User: The target is a phosphoesterase from Bacillales.

Target sequence: MRIGIIADIHGNAPALKSVLDELENKHDVEHIYCLGDMIGIGPDSNEVLDMLFSRNDLSMITGNHDEAILALASGQAYPQSHSHVREHHQWILDRIDRSFIPKLAALPRLINTKIEGTQLLFIHYQIDMERMNVPICEDPFSSIVEPSLENIQSLFHDKQEDVILFGHHHPRHYFKTDNRIYLNPGSLGCSSKPAAPYAIISFKDGKVEVTVDEAPYDNKAFLESYHRLIVPEREFILKVFHGNQI

Starting nanobody, numbered sequentially along the chain: QVQLQESGGGLVQAGSSLRLACAATGSSVNFSSVGWYRQAPGKQRGMVAIIFWTGLAFYADSVKGRFTISRDNAKNTVYLQMNSLKPEDTATYYCHALSIQVDRYRQRFSEYWGQGTQVTVSS

The predicted pose of the binder on its target:
């Protein structure tokens, strides 16, 4: 059995399309798990959400950008930790087809499942168990830590699953111990090169194998769309999340 | 089996208040959302208010500022506080709940409906 792992799409429709094509046609995965942050940063929210919600072979959880935008949509308290991007999130919300809002709002923060005897946790980033129902405005996600085995083990201290799959921090993470795998596929939508990262988990002959890969895509038109659409914070976004490729 | 039971409907004069309750029984299923829909004679059933598991709430434009949805997790009950009622609020009010079930192959949504409670607002 093979499953695809994607995270942090951030409104990058051409990247998502390329990755979904590779997962289906190159790798022939049976199911796809999306680890949140489908929206925010990039401008292609409707196209991304349509591609994701039109499939029946894909499961999703929310990320912090998704939940922050949902807080704006409901008129509830917005997370102070995101105050510097509130105008940007409002711009994205104003352009979203409102029929997607209930669908996003219904999504869980985590998925816990068992595949061929292996316990898997799908979570956007660490939330301590006692904080799992805390609203986004109270910042339930733990602070980002530098990627190392020691730091990631300490981060997920209250989790018991054999494989922990996460996103949020945009660099790829892959750490393995004798009894656990920690995997972040990297940000599908916010790469510093014209390729979108993703991962595959294979379950075969009692073994769990991780494959990391990336799908090339023509990112020039997408990156130029930040200027064409006059996306709020576009110069910061292009520098920080896309590595000044244009 | 999940069962949703509405209560709190009745006949009131315009400007009055009512509080509807929707109690869930018969399952340990966690709901992603619980909400209220209404149907007046000759009309289609329409959304009134929905509260999500995160506490986020959404309202139909026609009830914003007058109605408030809330959840009491200890009682497994969702309330609709209906203030400043108008004759056009007259309808059968239905509780609706949505759950998400995830297995290794798919994410599936299941819907549940209550039997309805009548609200009648006289001028």
């Amino acid at each position: 059995m093979r499953i695809g792992i994607i995270a942090d799409i951030h409104g990058n429709a051409p990247a998502l399309k390329s990755v979904l094509d590779e997962l289906e046609n190159k790798h022939d995965v049976e199911h796809i798990y999306c680890l949140g942050d489908m929206i925010g940063i990039g401008p292609d929210s409707n196209e991304v959400l349509d591609m994701l919600f039109s499939r029946n072979d894909l499961s999703m959880i929310t990320g912090n950008h998704d939940e922050a935008i949902l807080a704006l949509a409901s008129g509830q308290a917005y997370p102070q930790s995101h105050s510097h991007v509130r105008e940007h999130h409002q711009w994205i919300l104003d352009r979203i087809d409102r029929s997607f809002i209930p669908k996003l709002a219904a999504l869980p923060r985590l998925i816990n499942t068992k595949i061929e005897g292996t316990q898997l946790l799908f979570i956007h980033y660490q939330i301590d168990m006692e904080r799992m129902n805390v609203p986004i405005c109270e910042d339930p996600f733990s602070s980002i830590v530098e990627p190392s085995l020691e730091n990631i083990q300490s981060l997920f201290h209250d989790k018991q699953e054999d494989v922990i799959l996460f996103g949020h921090h945009h660099p790829r993470h892959y750490f393995k111990t004798d009894n656990r795998i920690y995997l972040n596929p990297g940000s599908l939508g916010c790469s510093s090169k014209p390729a979108a990262p993703y991962a595959i988990i294979s379950f075969k002959d009692g073994k769990v194998e991780v494959t990391v890969d990336e799908a090339p895509y023509d990112n020039k038109a997408f990156l130029e769309s930040y200027h064409r659409l006059i996306v709020p914070e576009r110069e910061f976004i292009l520098k920080v999340f896309h590595g000044n490729q244009i | 089996q999940v069962q949703l039971q509405e209560s709190g409907g009745g006949l009131v004069q315009a400007g009055s208040s009512l509080r509807l309750a929707c109690a869930a029984t018969g399952s340990s299923v966690n709901f992603s959302s619980v909400g209220w829909y209404r149907q007046a004679p000759g009309k289609q059933r329409g959304m009134v208010a929905i509260i999500f598991w995160t506490g986020l709430a959404f309202y139909a434009d026609s009830v914003k500022g007058r109605f408030t949805i809330s959840r009491d997790n200890a009682k497994n009950t969702v309330y609709l506080q209906m203030n400043s009622l108008k004759p056009e609020d007259t309808a059968t009010y239905y509780c609706h709940a949505l759950s998400i079930q995830v297995d290794r192959y798919r994410q599936r949504f299941s819907e549940y409906w209550g039997q309805g409670t009548q609200v009648t607002v006289s001028s």

Advisor: All structures and outcomes here come from computational prediction, so real binding may differ.

User: S32D: good idea or bad idea for binding?

Advisor: Bad idea; predicted binding drops. The nanobody's Ser32, in CDR1, rests against the target's Ala106 and hydrogen-bonds to its backbone. With aspartate, no reliable binding mode emerges. Ala106 ends a helix, where exposed carbonyl oxygens would plausibly repel a negative charge. The starting design remains the reference.

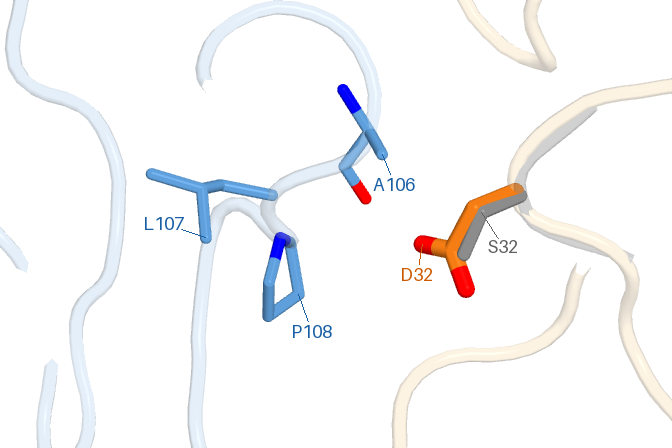
S32D overlaid on the starting pose near target Ala106, Leu107 and Pro108, with the old side chain gray, the new one orange and the target's residues blue. In every panel, a dashed line is a polar contact in that particular model; the text counts only contacts that most of the models share.

User: If we swap in S32R, does the nanobody hold on any differently?

Advisor: Yes, it is predicted to hold on better. Arg32 keeps the hydrogen bond to the target's Ala106, adds one to the Leu107 backbone and reaches Pro108. A long, positive donor probably suits those carbonyls. The nanobody's Tyr105 also gains contact with target His31, while its Ile100 and Val102 loosen from Ala106 and Ile111. This becomes the reference.

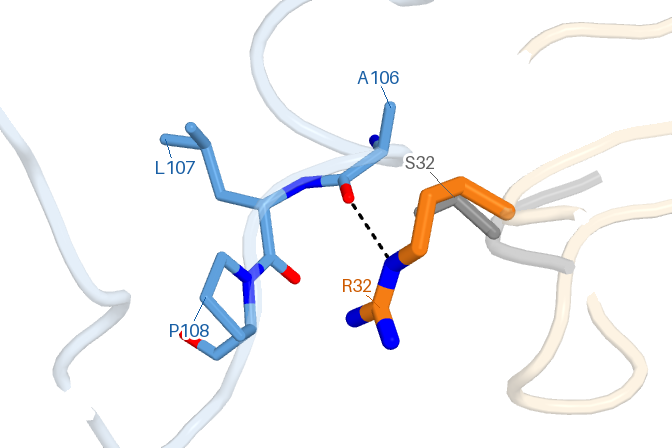
S32R beside target Ala106, Leu107 and Pro108.

User: Describe the binding consequence of R32G/I100V/R104N/Y105N.

Advisor: Decline, and the predicted drop is large. The candidate cannot be placed on the target with any certainty. Glycine removes Arg32's hydrogen-bonding side chain, and asparagine replaces the CDR3 ring that lies against target Met1, His31 and Ile115. The nanobody's Ile100 and Arg104 make only marginal contact beforehand. No single substitution can be blamed, and none is kept.

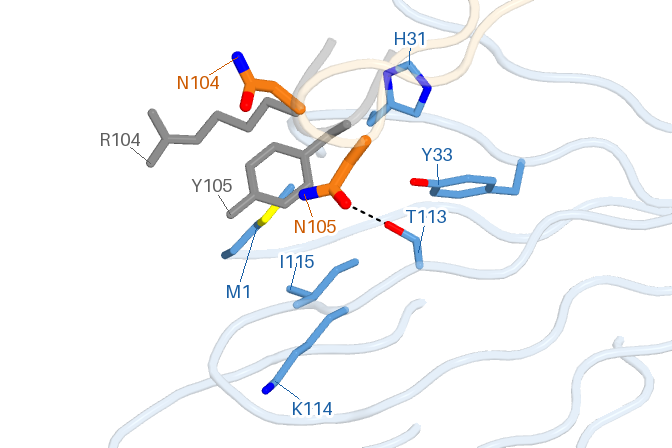
Y105N and R104N near target Met1, His31, Tyr33, Thr113 and Ile115.

User: Should I expect F52I/A57I/R106K/F109M to boost binding?

Advisor: Yes, a boost is predicted. In CDR2, Ile52 keeps only target Ala105 of the helix residues that phenylalanine covers, and position 57 still just grazes Ser74. In CDR3, Lys106 settles against target His31, Met109 meets Lys103 and Leu107, and the unchanged Leu98 gains Pro102 and Lys103.

Meanwhile, the nanobody's Trp53 loses its hydrogen bond to Leu107, and Tyr105 shifts its backbone bond from His31 to Tyr33. A closer CDR3 fit may explain the gain, but the substitutions can't be credited separately. All four enter the reference.

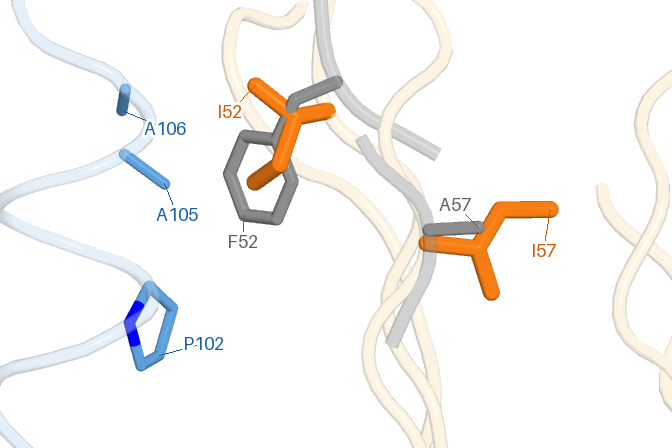
F52I and A57I with target Pro102, Ala105 and Ala106.

User: Would I100V likely compromise the hold on the target?

Advisor: Unlikely; the predicted hold stays about the same. Valine sits against target Ala106, which isoleucine only brushes. The nanobody's Arg104 and Gln107 also gain hydrogen bonds to Thr113 and Met60, without a net benefit. Either branched hydrophobic residue seems acceptable here, and the reference keeps Ile100.

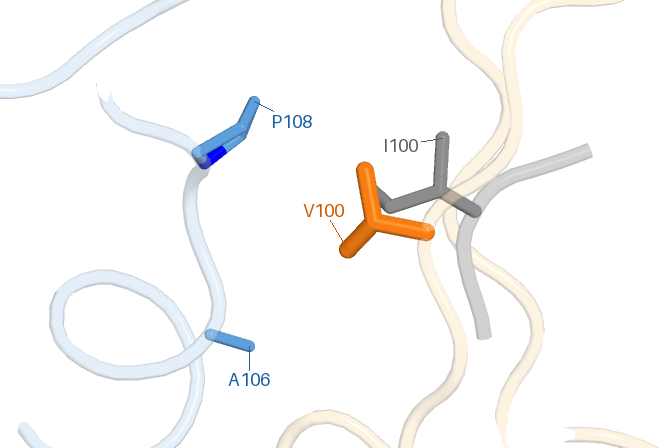
I100V beside target Ala106 and Pro108.

User: Does R32H/L98F/I100L/E111L cost us anything in binding?

Advisor: Yes, a great deal by prediction, and the binding mode becomes uncertain. Histidine is shorter than Arg32 and mostly neutral, so it may serve the target's Ala106 backbone poorly. Phenylalanine could crowd Leu98's spot against Pro102 and Lys103, and Leu111 removes a negative charge near Lys103. Ile100 has little contact to lose. These causes can't be separated, and the reference stands.

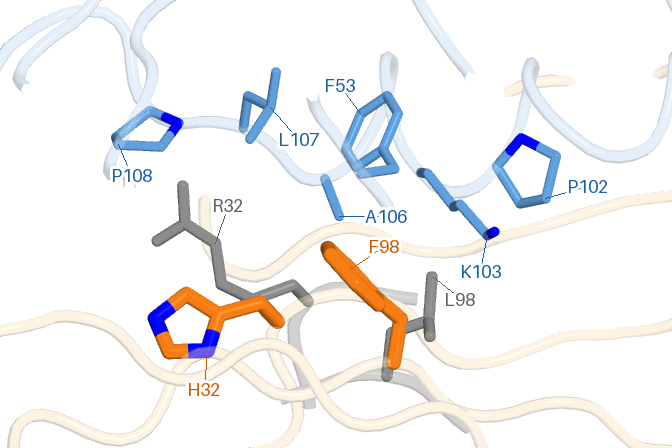
L98F and R32H near target Pro102, Lys103, Ala106 and Pro108.

User: I57E/R104Y/Y105F/K106R: good idea or bad idea?

Advisor: Bad idea; computed binding falls. Positions 57 and 104 stay at the fringe, by target Ser74 and Thr113, and Arg106 touches His31 as lysine does. Phe105 keeps tyrosine's contacts and adds Thr113, including a backbone hydrogen bond. The contacts don't explain the decline, and the candidate is dropped.

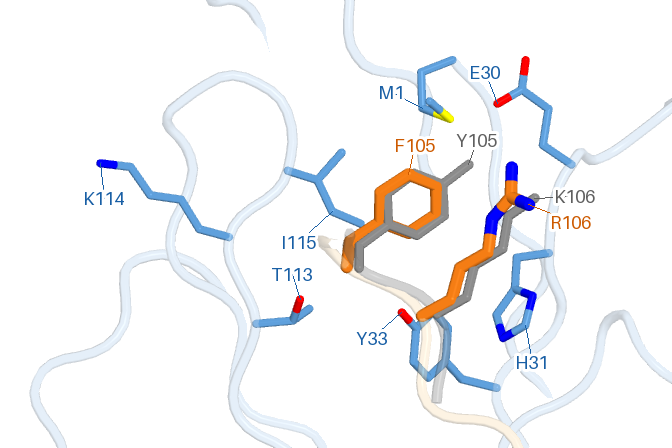
Y105F and K106R among target Met1, His31, Tyr33, Thr113 and Ile115.

User: With E111D, does the nanobody hold on any differently?

Advisor: Yes, its modelled hold weakens. The nanobody's Glu111, in CDR3, just reaches target Lys103, and the shorter aspartate makes no lasting contact. Leu98 also loses target Pro102, while Met109 trades Lys103 for Ala106. Glutamate's reach may help seat this part of the loop, and it stays in the reference.

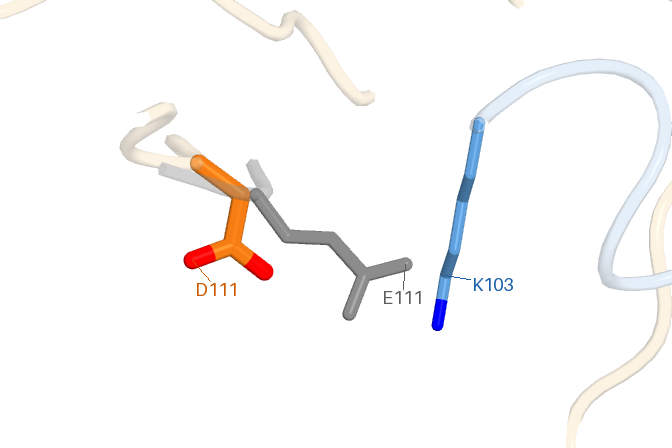
E111D near target Lys103.

User: What is the consequence of R32K?

Advisor: Improvement, as predicted binding goes. Lysine still lies against target Ala106 but gives up arginine's hydrogen bond and its contact with Pro108. The nanobody's Trp53 now bonds to the Ala106 backbone, and Gln107 gains contact with Ser59. The slimmer side chain may make room for Trp53 while keeping a positive charge by the helix end. This is the new reference.

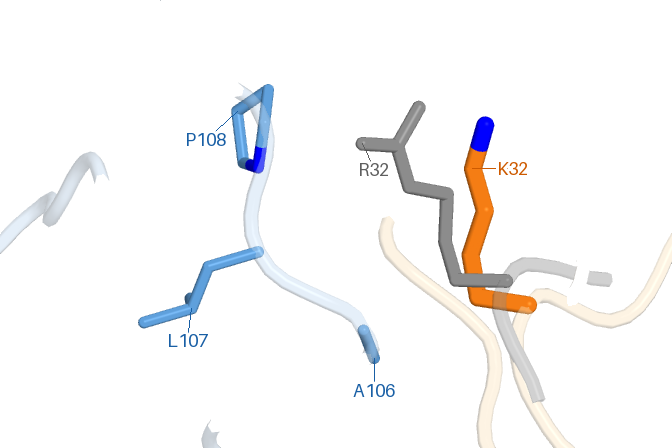
R32K beside target Ala106, Leu107 and Pro108.

User: Should I expect L56K/I57F/I100L/Y105R to boost binding?

Advisor: No, expect a steep decline. Lys56 keeps target Gln76 but loses leucine's contact with Ser74, and position 57 remains peripheral. Leu100 slips from the close fit that isoleucine now has with Ala106 and Leu107. Arg105 retains Ile115 and the backbone bond to Tyr33 but loses Met1 and Thr113. The nanobody's Trp53 also lets go of Ala106. The damage may be cumulative, and nothing is carried forward.

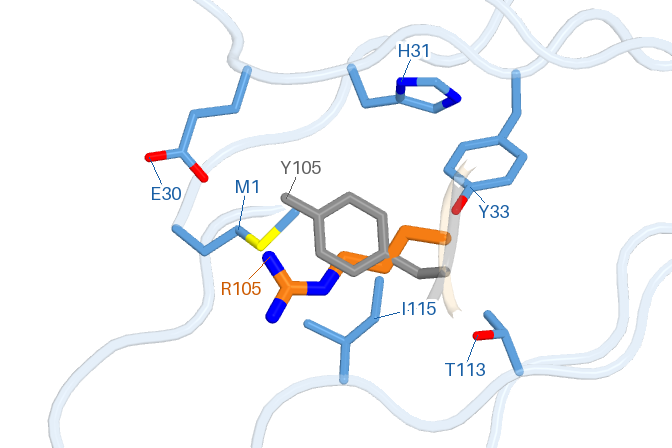
Y105R near target Met1, Tyr33, Thr113 and Ile115.

User: Would Y105E likely compromise the hold?

Advisor: Yes, severely, according to the prediction, which finds no dependable placement. The nanobody's Tyr105 lies against target Met1, Thr113 and Ile115, with its backbone bonded to Tyr33. Glutamate would put a negative charge on a largely nonpolar patch near the target's Glu30, a plausible mismatch. The reference is unchanged.

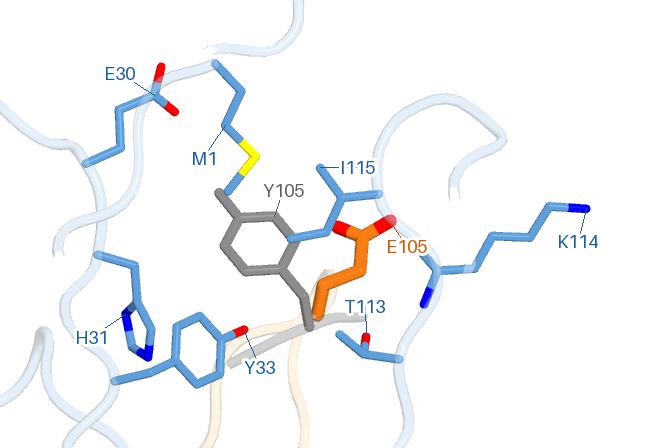
Y105E near target Met1, Glu30, Tyr33, Thr113 and Ile115.

User: Does I52R/I57T/F58Y/R104Y cost us anything?

Advisor: Yes, the predicted loss is large, with no trustworthy complex. In the reference, Ile52 touches target Ala105, and Phe58 nestles among Ala73, Ser74, Ile101 and Ala105. Adding a charge and a hydroxyl to this mostly hydrophobic area could be costly, whereas positions 57 and 104 hardly meet the target. The culprit isn't isolated, and the reference stays.

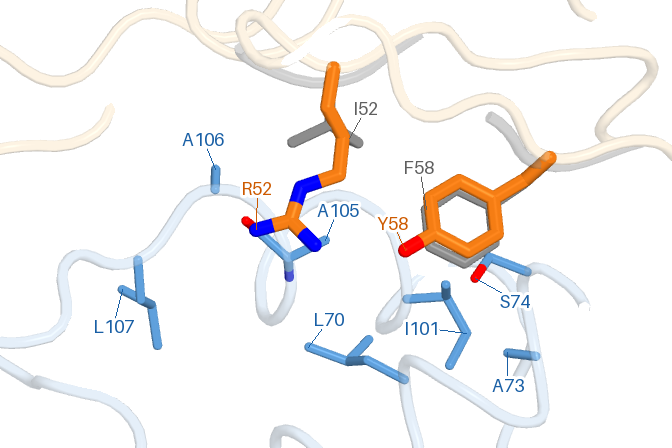
F58Y and I52R overlaid on the reference pose near target Ala73, Ser74, Ile101 and Ala105.

User: Y105G: good idea or bad idea?

Advisor: Good idea; predicted affinity rises. The ring's contacts with target Met1, Thr113 and Ile115 disappear, but Gly105 keeps the backbone hydrogen bond to Tyr33 and adds one to Thr113. Glycine's flexibility may let CDR3 lie better along these strands. That suggests the ring is dispensable and glutamate's trouble comes from what it adds. Gly105 joins the reference.

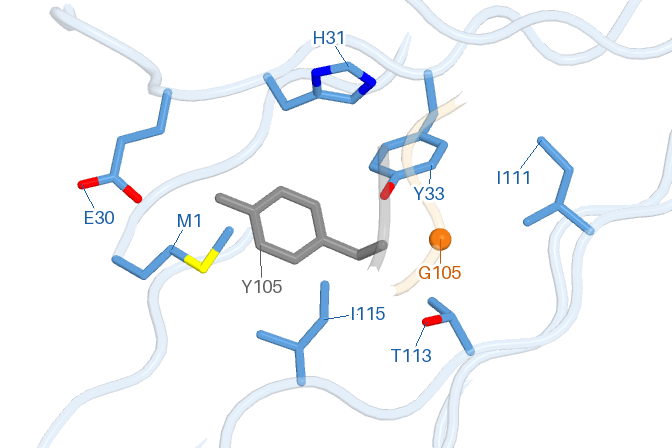
Y105G near target Met1, Tyr33, Thr113 and Ile115.

User: If we swap in V102M, is the hold any different?

Advisor: Not really; the prediction is about the same. The nanobody's Val102, in CDR3, has no stable contact, while the longer methionine reaches target Ile111. That extra contact brings no clear benefit, so valine stays.

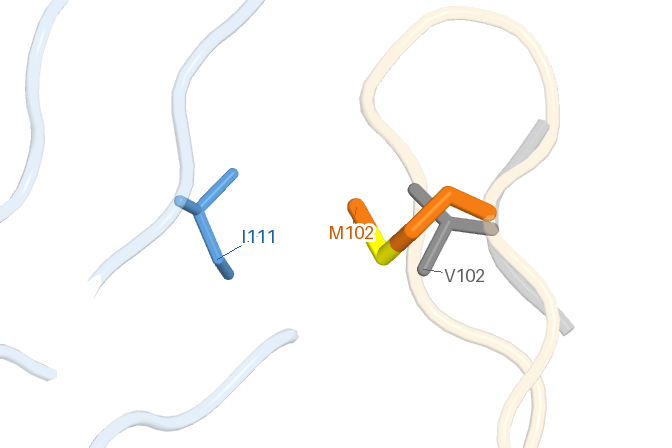
V102M beside target Ile111.

User: Which design is best overall?

Advisor: The Y105G candidate, carrying S32K/F52I/A57I/Y105G/R106K/F109M relative to the start. It is predicted to bind far better than the starting design, with a confidently modelled interface.

Its sequence: QVQLQESGGGLVQAGSSLRLACAATGSSVNFKSVGWYRQAPGKQRGMVAIIIWTGLIFYADSVKGRFTISRDNAKNTVYLQMNSLKPEDTATYYCHALSIQVDRGKQRMSEYWGQGTQVTVSS

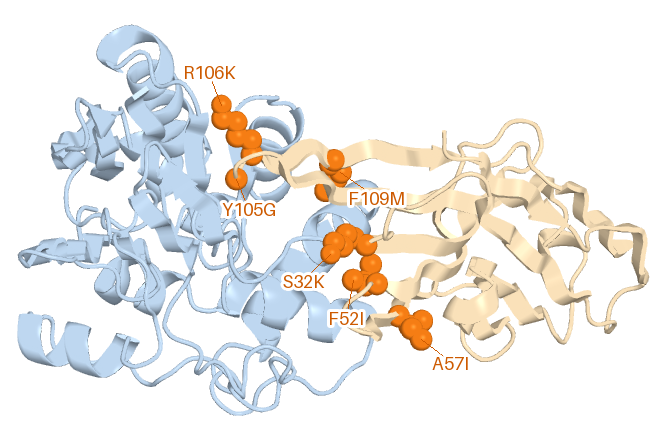
The final complex, with the target pale blue, the nanobody pale orange and the side chains that differ from the start as orange spheres.

User: What does this target want from a binder?

Advisor: The predictions favor hydrophobic cover on its helices and backbone hydrogen bonds along its strands. At the helix end around target Ala106, they favor a long positive side chain at nanobody position 32, lysine over arginine, with Trp53 bonding to the backbone.

Nonpolar nanobody residues carry the helical surface: Ile50, Ile52, Leu98 and Met109 on the stretch from Pro102 to Ala105, Leu56 and Phe58 around Ser74, and Ile100 against Ala106, where valine also serves. Most of these are supported by contacts and not by individual substitutions.

Along the strands, the favored design uses the backbones of Arg104 and a flexible Gly105 to engage target Thr113 and Tyr33, while Lys106 meets His31 and Gln107 bonds to Ser59 and Met60.

The predictions argue against acidic residues at nanobody positions 32 and 105 and against shortening Glu111. Less certainly, they disfavor added charge or polarity at 52, 56 and 58. Extra contact alone, as at 102, need not improve predicted binding.